# Side-chain substitutions in a minibinder against CutA

The target is the divalent-cation tolerance protein CutA from Bdellovibrionota. The site considered here combines two helices, the loops beside them and neighbouring strands.

Target sequence: METRVILVTCPTNEIAETIARSVVEARLAACVNLISEVKSIYRWQEKVQEDQEVLLVIKSNATKLGELEKHILELHPYDTPEFVALSPSYVNPKYSTWISNEL

Starting minibinder, 82 residues: RQRPVPLTPEEIEEMAEIAERALAQPPSPEVTPAQREILRALVRQLRSGKPISLKALEKMARFMAGNPELKERLVRAIRRAQ

Modelled complex:
């Protein structure tokens, strides 16, 4: 159906890899890219914090989004995990078909 | 984002040891393979000195459901550290 790209940050490579493998195995995502060594700069409790994190770029679709979020939140160790779903304005048809077939 | 819990080296060692003993046991049906791997990753995070939140510590205990006595020991250690 409609493709979604989801951004999730994780504290370590091991946690990122575990979540990524789990969502692909469960057919909640067709693909996950892991981008290591992401520097995150943010305000938390009135202080600017700096962390090194891993970014997951998850390819899925609109029909799986609720289950995907529930699955990730169960595994994710943060108090306030990031789960940001984006709707691409265009995806080439062969790629969007492949995504749908793997879900 | 996470709210770190300040832990002493002794508290880190106690919590990590309890969880490592649970990980040394055979897998159980109460805990999925993914949950077990998250538990392992969180123990490594704890031992590395990287910040860890109360929610992450509570998740460690939840993923020890197959080892209730060790789970309860971890829950008590978490309460003492607060």
């Amino acid at each position: 159906m409609e493709t979604r790209v989801i951004l999730v940050t994780c504290p370590t490579n091991e946690i990122a890899e575990t979540i990524a493998r789990s969502v692909v195995e469960a057919r909640l995502a067709a693909c996950v890219n892991l981008i290591s060594e992401v520097k995150s700069i943010y305000r938390w409790q009135e202080k600017v914090q700096e962390d090194q994190e891993v970014l997951l770029v998850i390819k899925s679709n609109a029909t799986k989004l609720g289950e995907l979020e529930k699955h990730i939140l169960e595994l994710h160790p943060y108090d306030t995990p990031e789960f940001v779903a984006l709707s691409p304005s265009y995806v080439n048809p062969k790629y969007s078909t492949w995504i749908s077939n793997e879900l | 984002r996470q709210r770190p819990v300040p832990l002493t080296p002794e508290e880190i060692e106690e919590m990590a040891e309890i969880a490592e003993r649970a990980l040394a046991q055979p897998p159980s049906p109460e805990v999925t393979p993914a949950q077990r791997e998250i538990l392992r990753a969180l123990v490594r995070q704890l031992r590395s000195g990287k910040p860890i939140s109360l929610k992450a510590l509570e998740k460690m205990a939840r993923f020890m459901a197959g080892n209730p006595e060790l789970k309860e020991r971890l829950v008590r250690a978490i309460r003492r550290a607060q």

The binder's second helix lies across a largely nonpolar patch formed by target I15, T18, L75 and P77, with the acidic E14 and E74 at its edges. Its third helix meets the target segment from L73 to D79, where backbone groups are available for hydrogen bonding. Its N-terminal loop reaches target Y42, W44 and E53.

All structures and effects described here are computed from a structural model, so they are plausible predictions that no measurement has confirmed. Each mutant is made from the current lead, the best design so far, and compared with it.

## E37->G

E37->G, in the binder's second helix, is predicted to stabilize the complex. The glutamate rests against target T18, whereas glycine hardly reaches it. No new contact explains the gain, although removing a carboxylate near an acidic surface may be worth more than the packing given up. This mutant becomes the current lead.

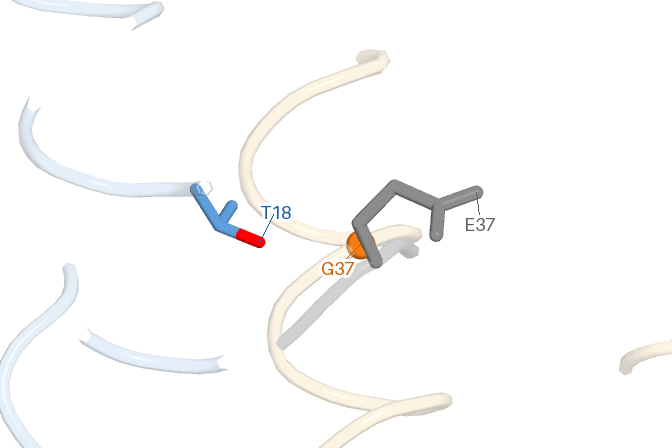
E37->G beside target T18, with the old side chain in gray, the new one in orange and target residues in blue. Only one of the repeated predictions is pictured each time, with dashes for its possible hydrogen bonds; a bond that most other predictions lack is treated as absent in the text.

## R1->D

R1->D, at the binder's N-terminus, is expected to hurt greatly. Arginine lies against target Y42 and W44, forms a salt bridge with E53, and pairs its backbone with those of D79 and T80. Aspartate retains only the W44 contact, and binder R3 loses its backbone hydrogen bond to target D79. A short, negative side chain probably cannot anchor the loop among these aromatic and acidic residues. The lead keeps R1.

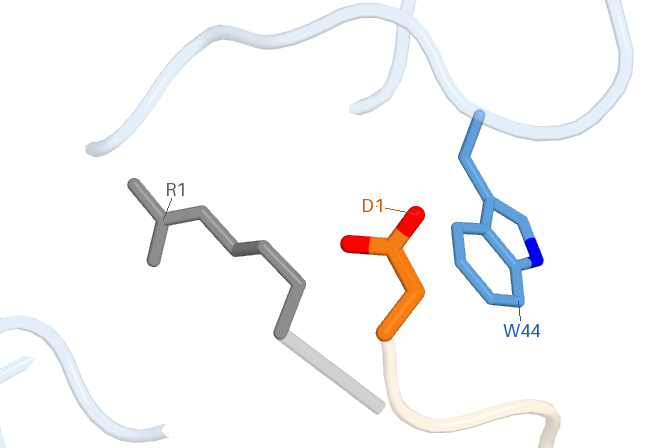
R1->D beside target W44, with the old binder superimposed on the new pose.

## K59->E

In the third helix, K59->E is predicted to destabilize the complex severely. Lysine donates hydrogen bonds to the backbone of target L73, E74 and H76, where a helix ends. The mutant cannot be placed reliably, so its contacts are unknown. A likely cause is that glutamate brings negative charge toward carbonyl oxygens to which it cannot donate. The lead is unchanged.

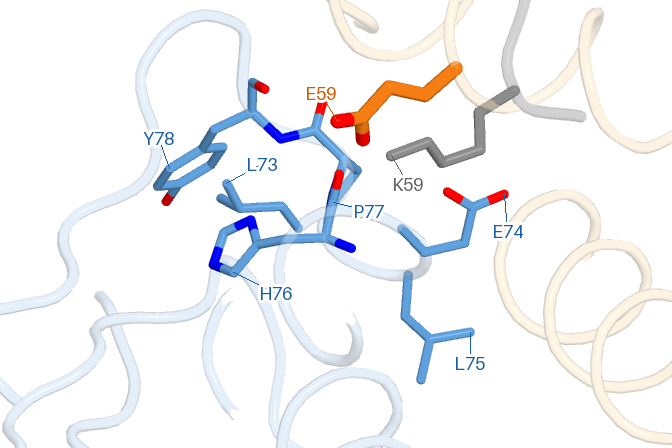
K59->E superimposed on the earlier pose, near target L73 through Y78.

## Q45->H

The binder's Q45->H substitution, in the second helix, is expected to hurt considerably. Glutamine sits against target T12, which histidine only grazes. Farther away, binder R1 and R3 lose their backbone hydrogen bonds to the target's D79 and T80 segment. The ring may fit poorly enough to shift the binder, though the local contacts do not show how. Glutamine stays.

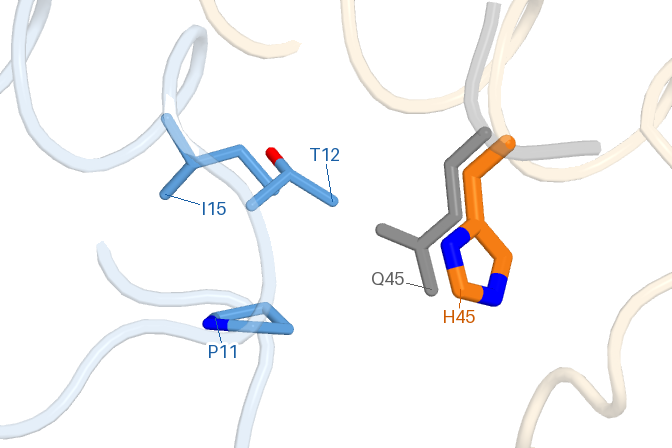
Q45->H with target P11, T12 and I15.

## I38->K

A large destabilization is predicted for I38->K. This second-helix isoleucine nestles among target I15, T18 and L75, and with lysine the model finds no dependable arrangement of the complex. Burying a charge in so nonpolar a patch would cost hydration with little in return, which probably explains the result. The lead retains I38.

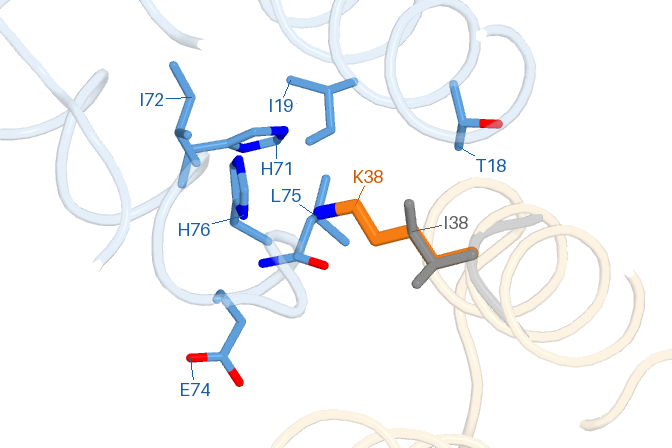
I38->K overlaid on the earlier pose, with target residues including T18, I19 and L75.

## L42->F

L42->F, a turn farther along the helix, is predicted to destabilize the complex strongly. Both side chains contact target I15 and P77, but binder Q45 loses its contact with target T12. That modest difference does not fully explain so large a penalty. The bulkier ring may prop the helix away from the surface. Leucine is kept.

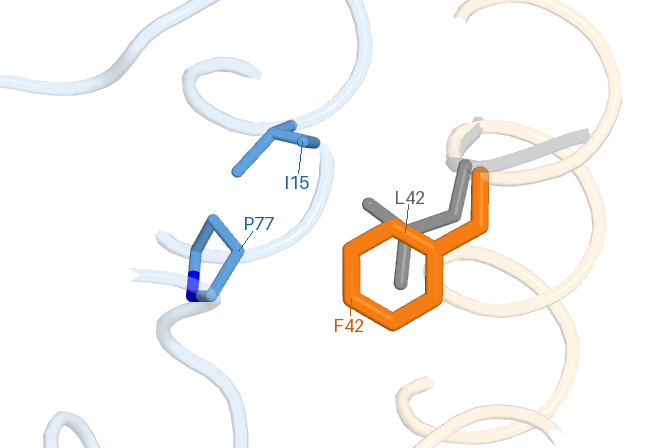
L42->F with target I15 and P77.

## A41->R and K59->N

Together, A41->R and K59->N are expected to hurt badly. In the lead, binder A41 fits against target E14 and I15, while binder K59 bonds to the backbone around target E74. The mutant's position is too uncertain to assign contacts. Arginine may crowd the alanine site, and asparagine may be a poor substitute for the longer lysine, but their effects cannot be separated. Neither is carried forward.

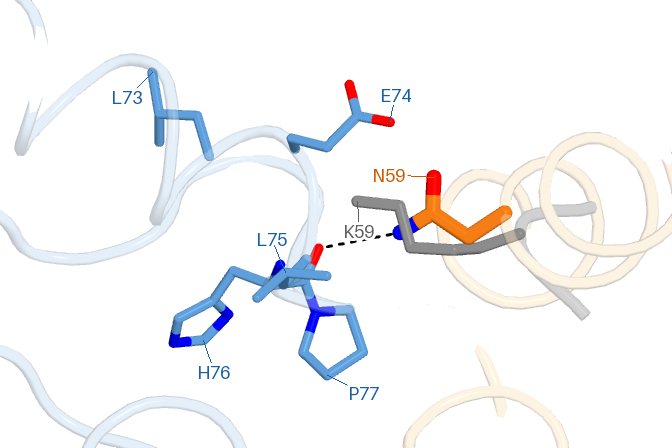
K59->N with target L73 through P77.

## A34->I and I38->V

The second-helix pair A34->I and I38->V is predicted to destabilize the complex greatly. At binder position 34, isoleucine keeps the contact with target L75 and adds S22. At position 38, valine holds L75 but loses I15 and T18. Binder K59 also gains contact with target L75. Extra packing at the edge seems unable to repay a gap at the centre, although either substitution could contribute. Both are dropped.

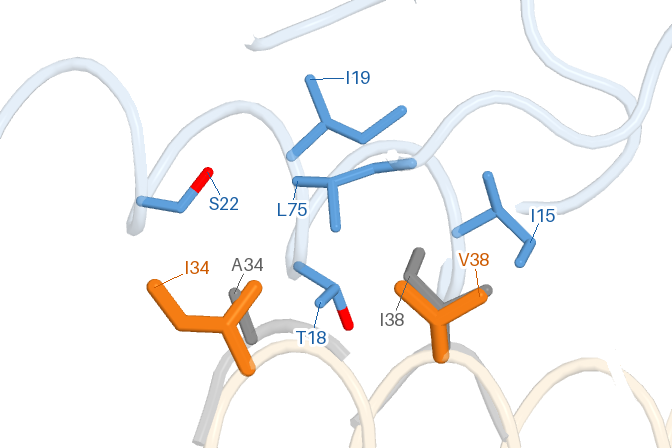
A34->I and I38->V with target I15, T18, I19, S22 and L75.

## R44->H and E58->R

Combining R44->H in the second helix with E58->R in the third is expected to help. Histidine stays against target E14, replacing arginine's salt bridge with a hydrogen bond. Binder position 58 makes no lasting target contact in either form, but nearby K55 gains hydrogen bonds to the backbone of target Y78 and D79.

The gain could come from histidine's fit, from a charge reversal that suits an acidic target, or from both. The two substitutions pass together into the current lead.

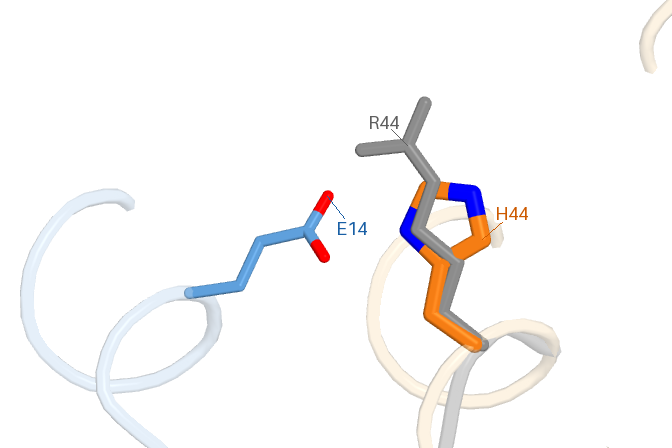
R44->H beside target E14.

## Q45->M

Binder Q45->M is predicted to destabilize the complex sharply. Glutamine now lies against target P11 and T12, whereas the methionine mutant has no trustworthy placement. Its long, flexible side chain may fit this loop poorly, but there are no contacts to confirm that. The lead keeps glutamine.

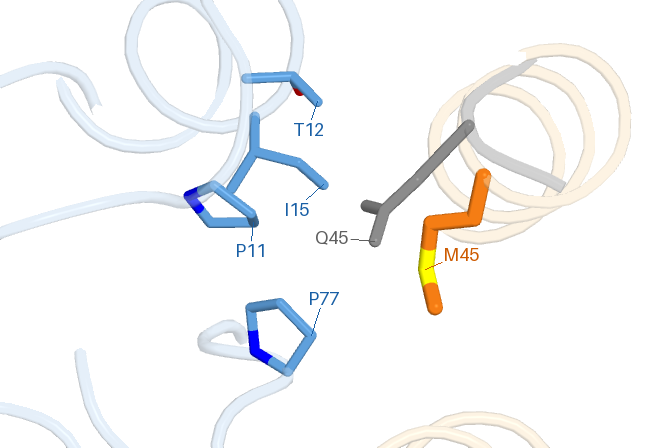
Q45->M placed on the earlier pose, with target P11, T12, I15 and P77.

## H44->Y

H44->Y is expected to hurt. Tyrosine still leans on target E14 but lacks histidine's hydrogen bond. Binder K50 also loses its contacts with target P11 and T12 and its bond to the Q52 backbone. The larger ring plausibly puts its donor in an unsuitable place and disturbs the adjoining binder loop. Histidine remains.

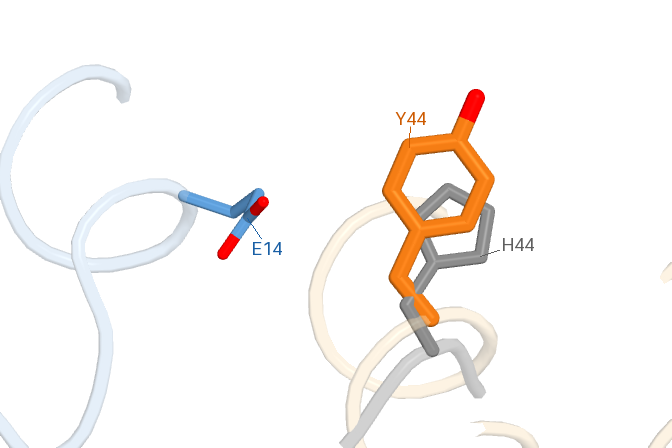
H44->Y beside target E14.

## K59->L

K59->L is predicted to stabilize the complex. Lysine's hydrogen bonds to the backbone of target L73, E74 and H76 give way to a nonpolar contact between leucine and target P77. The neighbours adjust: binder S53 bonds to the target P77 backbone, binder K55 trades its backbone partner D79 for H76, and binder F63 settles against target L75.

Hydrogen bonds at an interface must repay the cost of stripping water from their partners. Leucine probably spares that cost for the lysine charge, while other binder residues take on backbone bonding. The substitution joins the current lead.

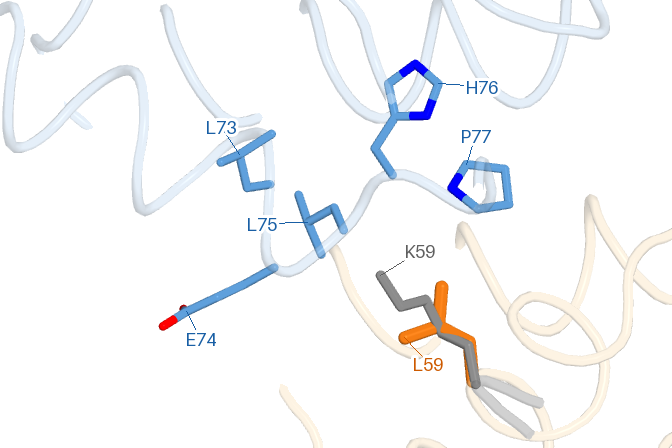
K59->L with target L73, E74, L75, H76 and P77.

## K55->I

Also in the third helix, K55->I is expected to hurt. Isoleucine preserves the contact with target D79 but cannot reproduce lysine's hydrogen bonds to the backbone of H76 and Y78. With leucine now at binder position 59, this target loop may depend on binder K55 as a donor. Lysine is retained.

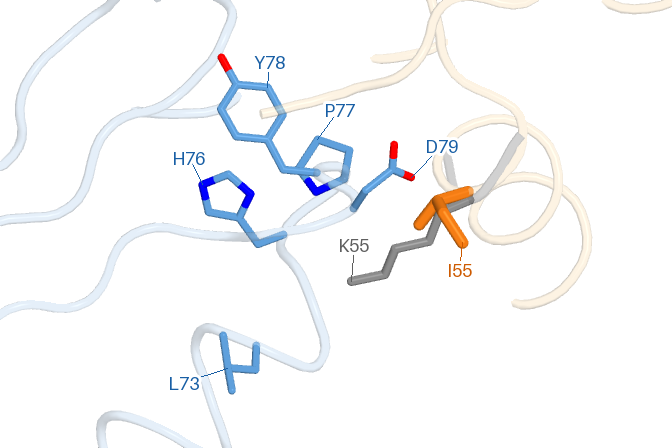
K55->I with target L73 and H76 through D79.

## Q35->Y

The model predicts that Q35->Y, early in the second helix, destabilizes the complex. Glutamine only brushes target L75, and tyrosine makes fuller contact with it. The contacts therefore do not explain the loss, and they show that added packing need not improve a design. The lead keeps Q35.

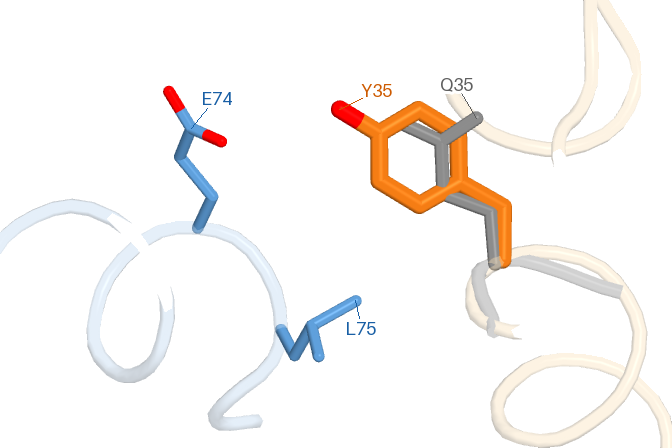
Q35->Y with target E74 and L75.

## A41->N

A41->N is expected to hurt severely. Asparagine keeps alanine's contacts with target E14 and I15 and adds a hydrogen bond to T12, while binder K55 gains one to the target L73 backbone. However, binder L42 separates from target I15, and binder H44 loses both its bond and its packing with target E14. The larger residue appears to wedge its neighbours off the surface. Alanine stays.

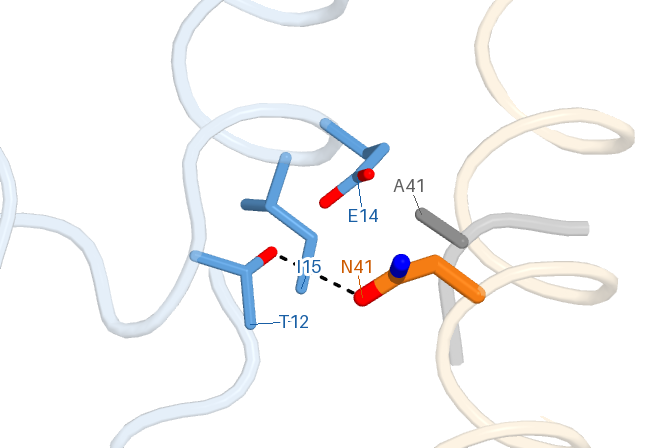
A41->N with target T12, E14 and I15.

## A56->W

A56->W, in the third helix, is predicted to destabilize the complex by a wide margin. Alanine scarcely meets target P77, whereas tryptophan spreads across P11, I15 and P77. Meanwhile binder L42 loses target I15, and binder R1 and R3 lose backbone hydrogen bonds to target T80 and D79, respectively. The indole probably competes for a surface that is already covered and displaces the binder. It is not adopted.

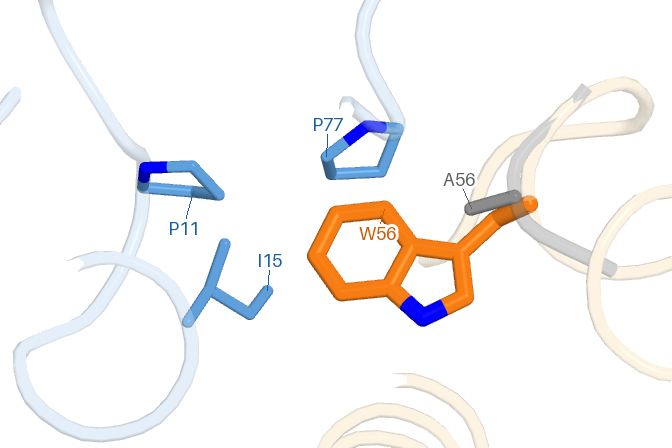
A56->W with target P11, I15 and P77.

## Q45->I

Binder Q45->I is predicted to leave stability about the same. Isoleucine maintains the contact with target T12, although binder H44, K50 and K55 lose packing against target E14, T12 and D79, respectively. Set beside histidine and methionine, this suggests that fitting against T12 matters more here than polarity. With no clear gain, the lead retains glutamine.

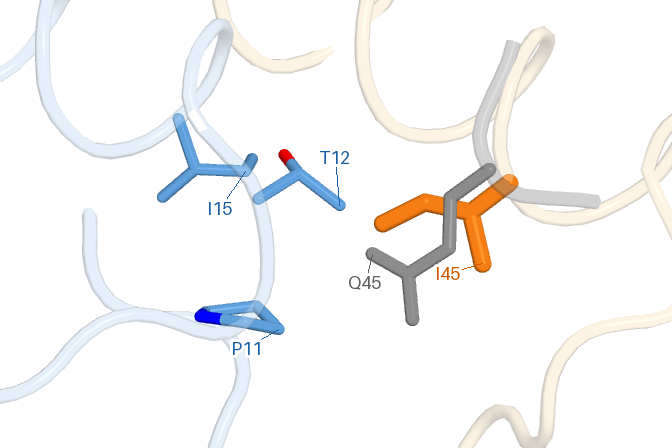
Q45->I with target P11, T12 and I15.

## Q35->N and G37->S

Q35->N and G37->S are jointly expected to hurt. Asparagine, like glutamine, only skims target L75, while serine restores a contact with target T18. The result fits the earlier preference for glycine over glutamate at binder position 37, but the change at 35 could equally be responsible. Neither enters the lead.

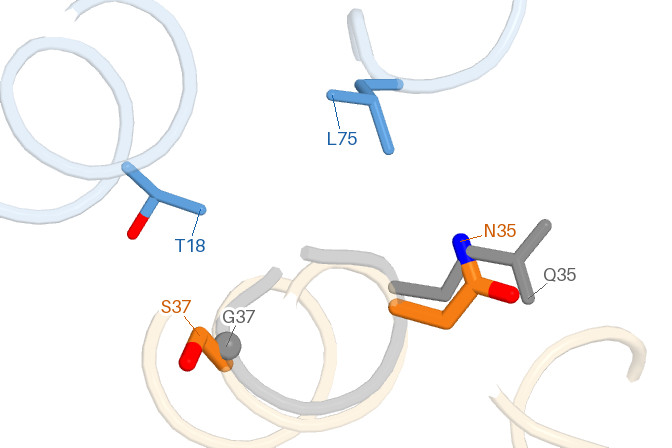
Q35->N and G37->S with target T18 and L75.

## L59->V

L59->V is predicted to destabilize the complex. Leucine rests on target P77, while the shorter valine makes only glancing contact with H76 and P77. Binder S53 and K55 lose their bonds to the target P77 and H76 backbone, and binder R3 loses its bond to target D79. A new salt bridge from binder R1 to target E82 does not compensate. A nonpolar residue here apparently needs leucine's reach, and the lead keeps it.

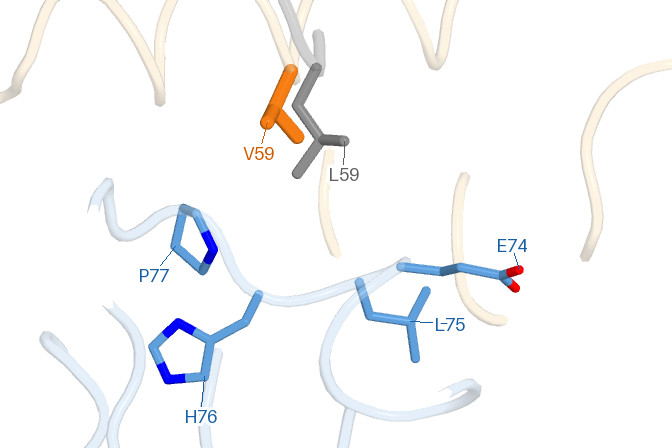
L59->V with target E74 through P77.

## The design with E37->G, R44->H, E58->R and K59->L

The best design overall carries these four substitutions. It is predicted to form a far more favorable complex than the starting binder, and its interface is modelled with confidence.

Final sequence: RQRPVPLTPEEIEEMAEIAERALAQPPSPEVTPAQRGILRALVHQLRSGKPISLKALRLMARFMAGNPELKERLVRAIRRAQ

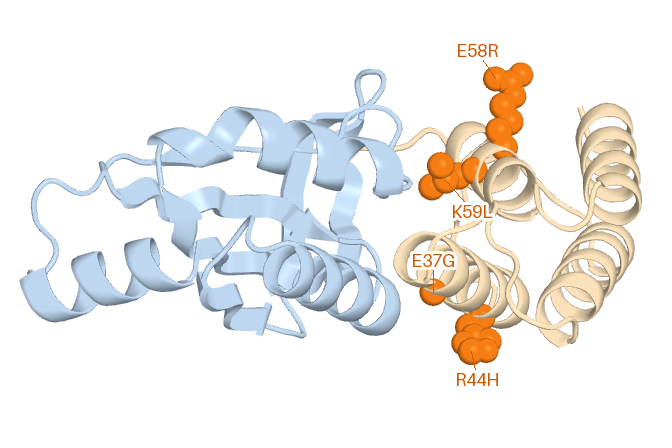
The whole final complex, with the target in pale blue, the binder in pale orange and side chains that differ from the start as orange spheres.

## What CutA wants from a binder

The predictions favor a closely fitted nonpolar centre. Binder I38, A41 and L42 surround target I15, with I38 extending to target T18 and L75, and L42 to target P77. Position 41 is best kept small, and positions 38 and 42 aliphatic at their present size. At binder position 59, leucine against target P77 is preferred to lysine or valine.

Around this centre, they favor well-placed polar groups: binder R1 against target Y42, W44 and E53, binder H44 bonding to target E14, and binder K55 donating to the backbone of target H76 and Y78. Glycine suits binder position 37, and position 45 accepts glutamine or isoleucine against target T12.

They disfavor acidic residues at binder positions 1 and 59, lysine at 38, histidine or methionine at 45, tyrosine at 35 or 44, and added bulk at 41, 42 or 56. A larger side chain is best judged by what happens to its neighbours, since its new contacts can come at the expense of those already holding the modelled interface together.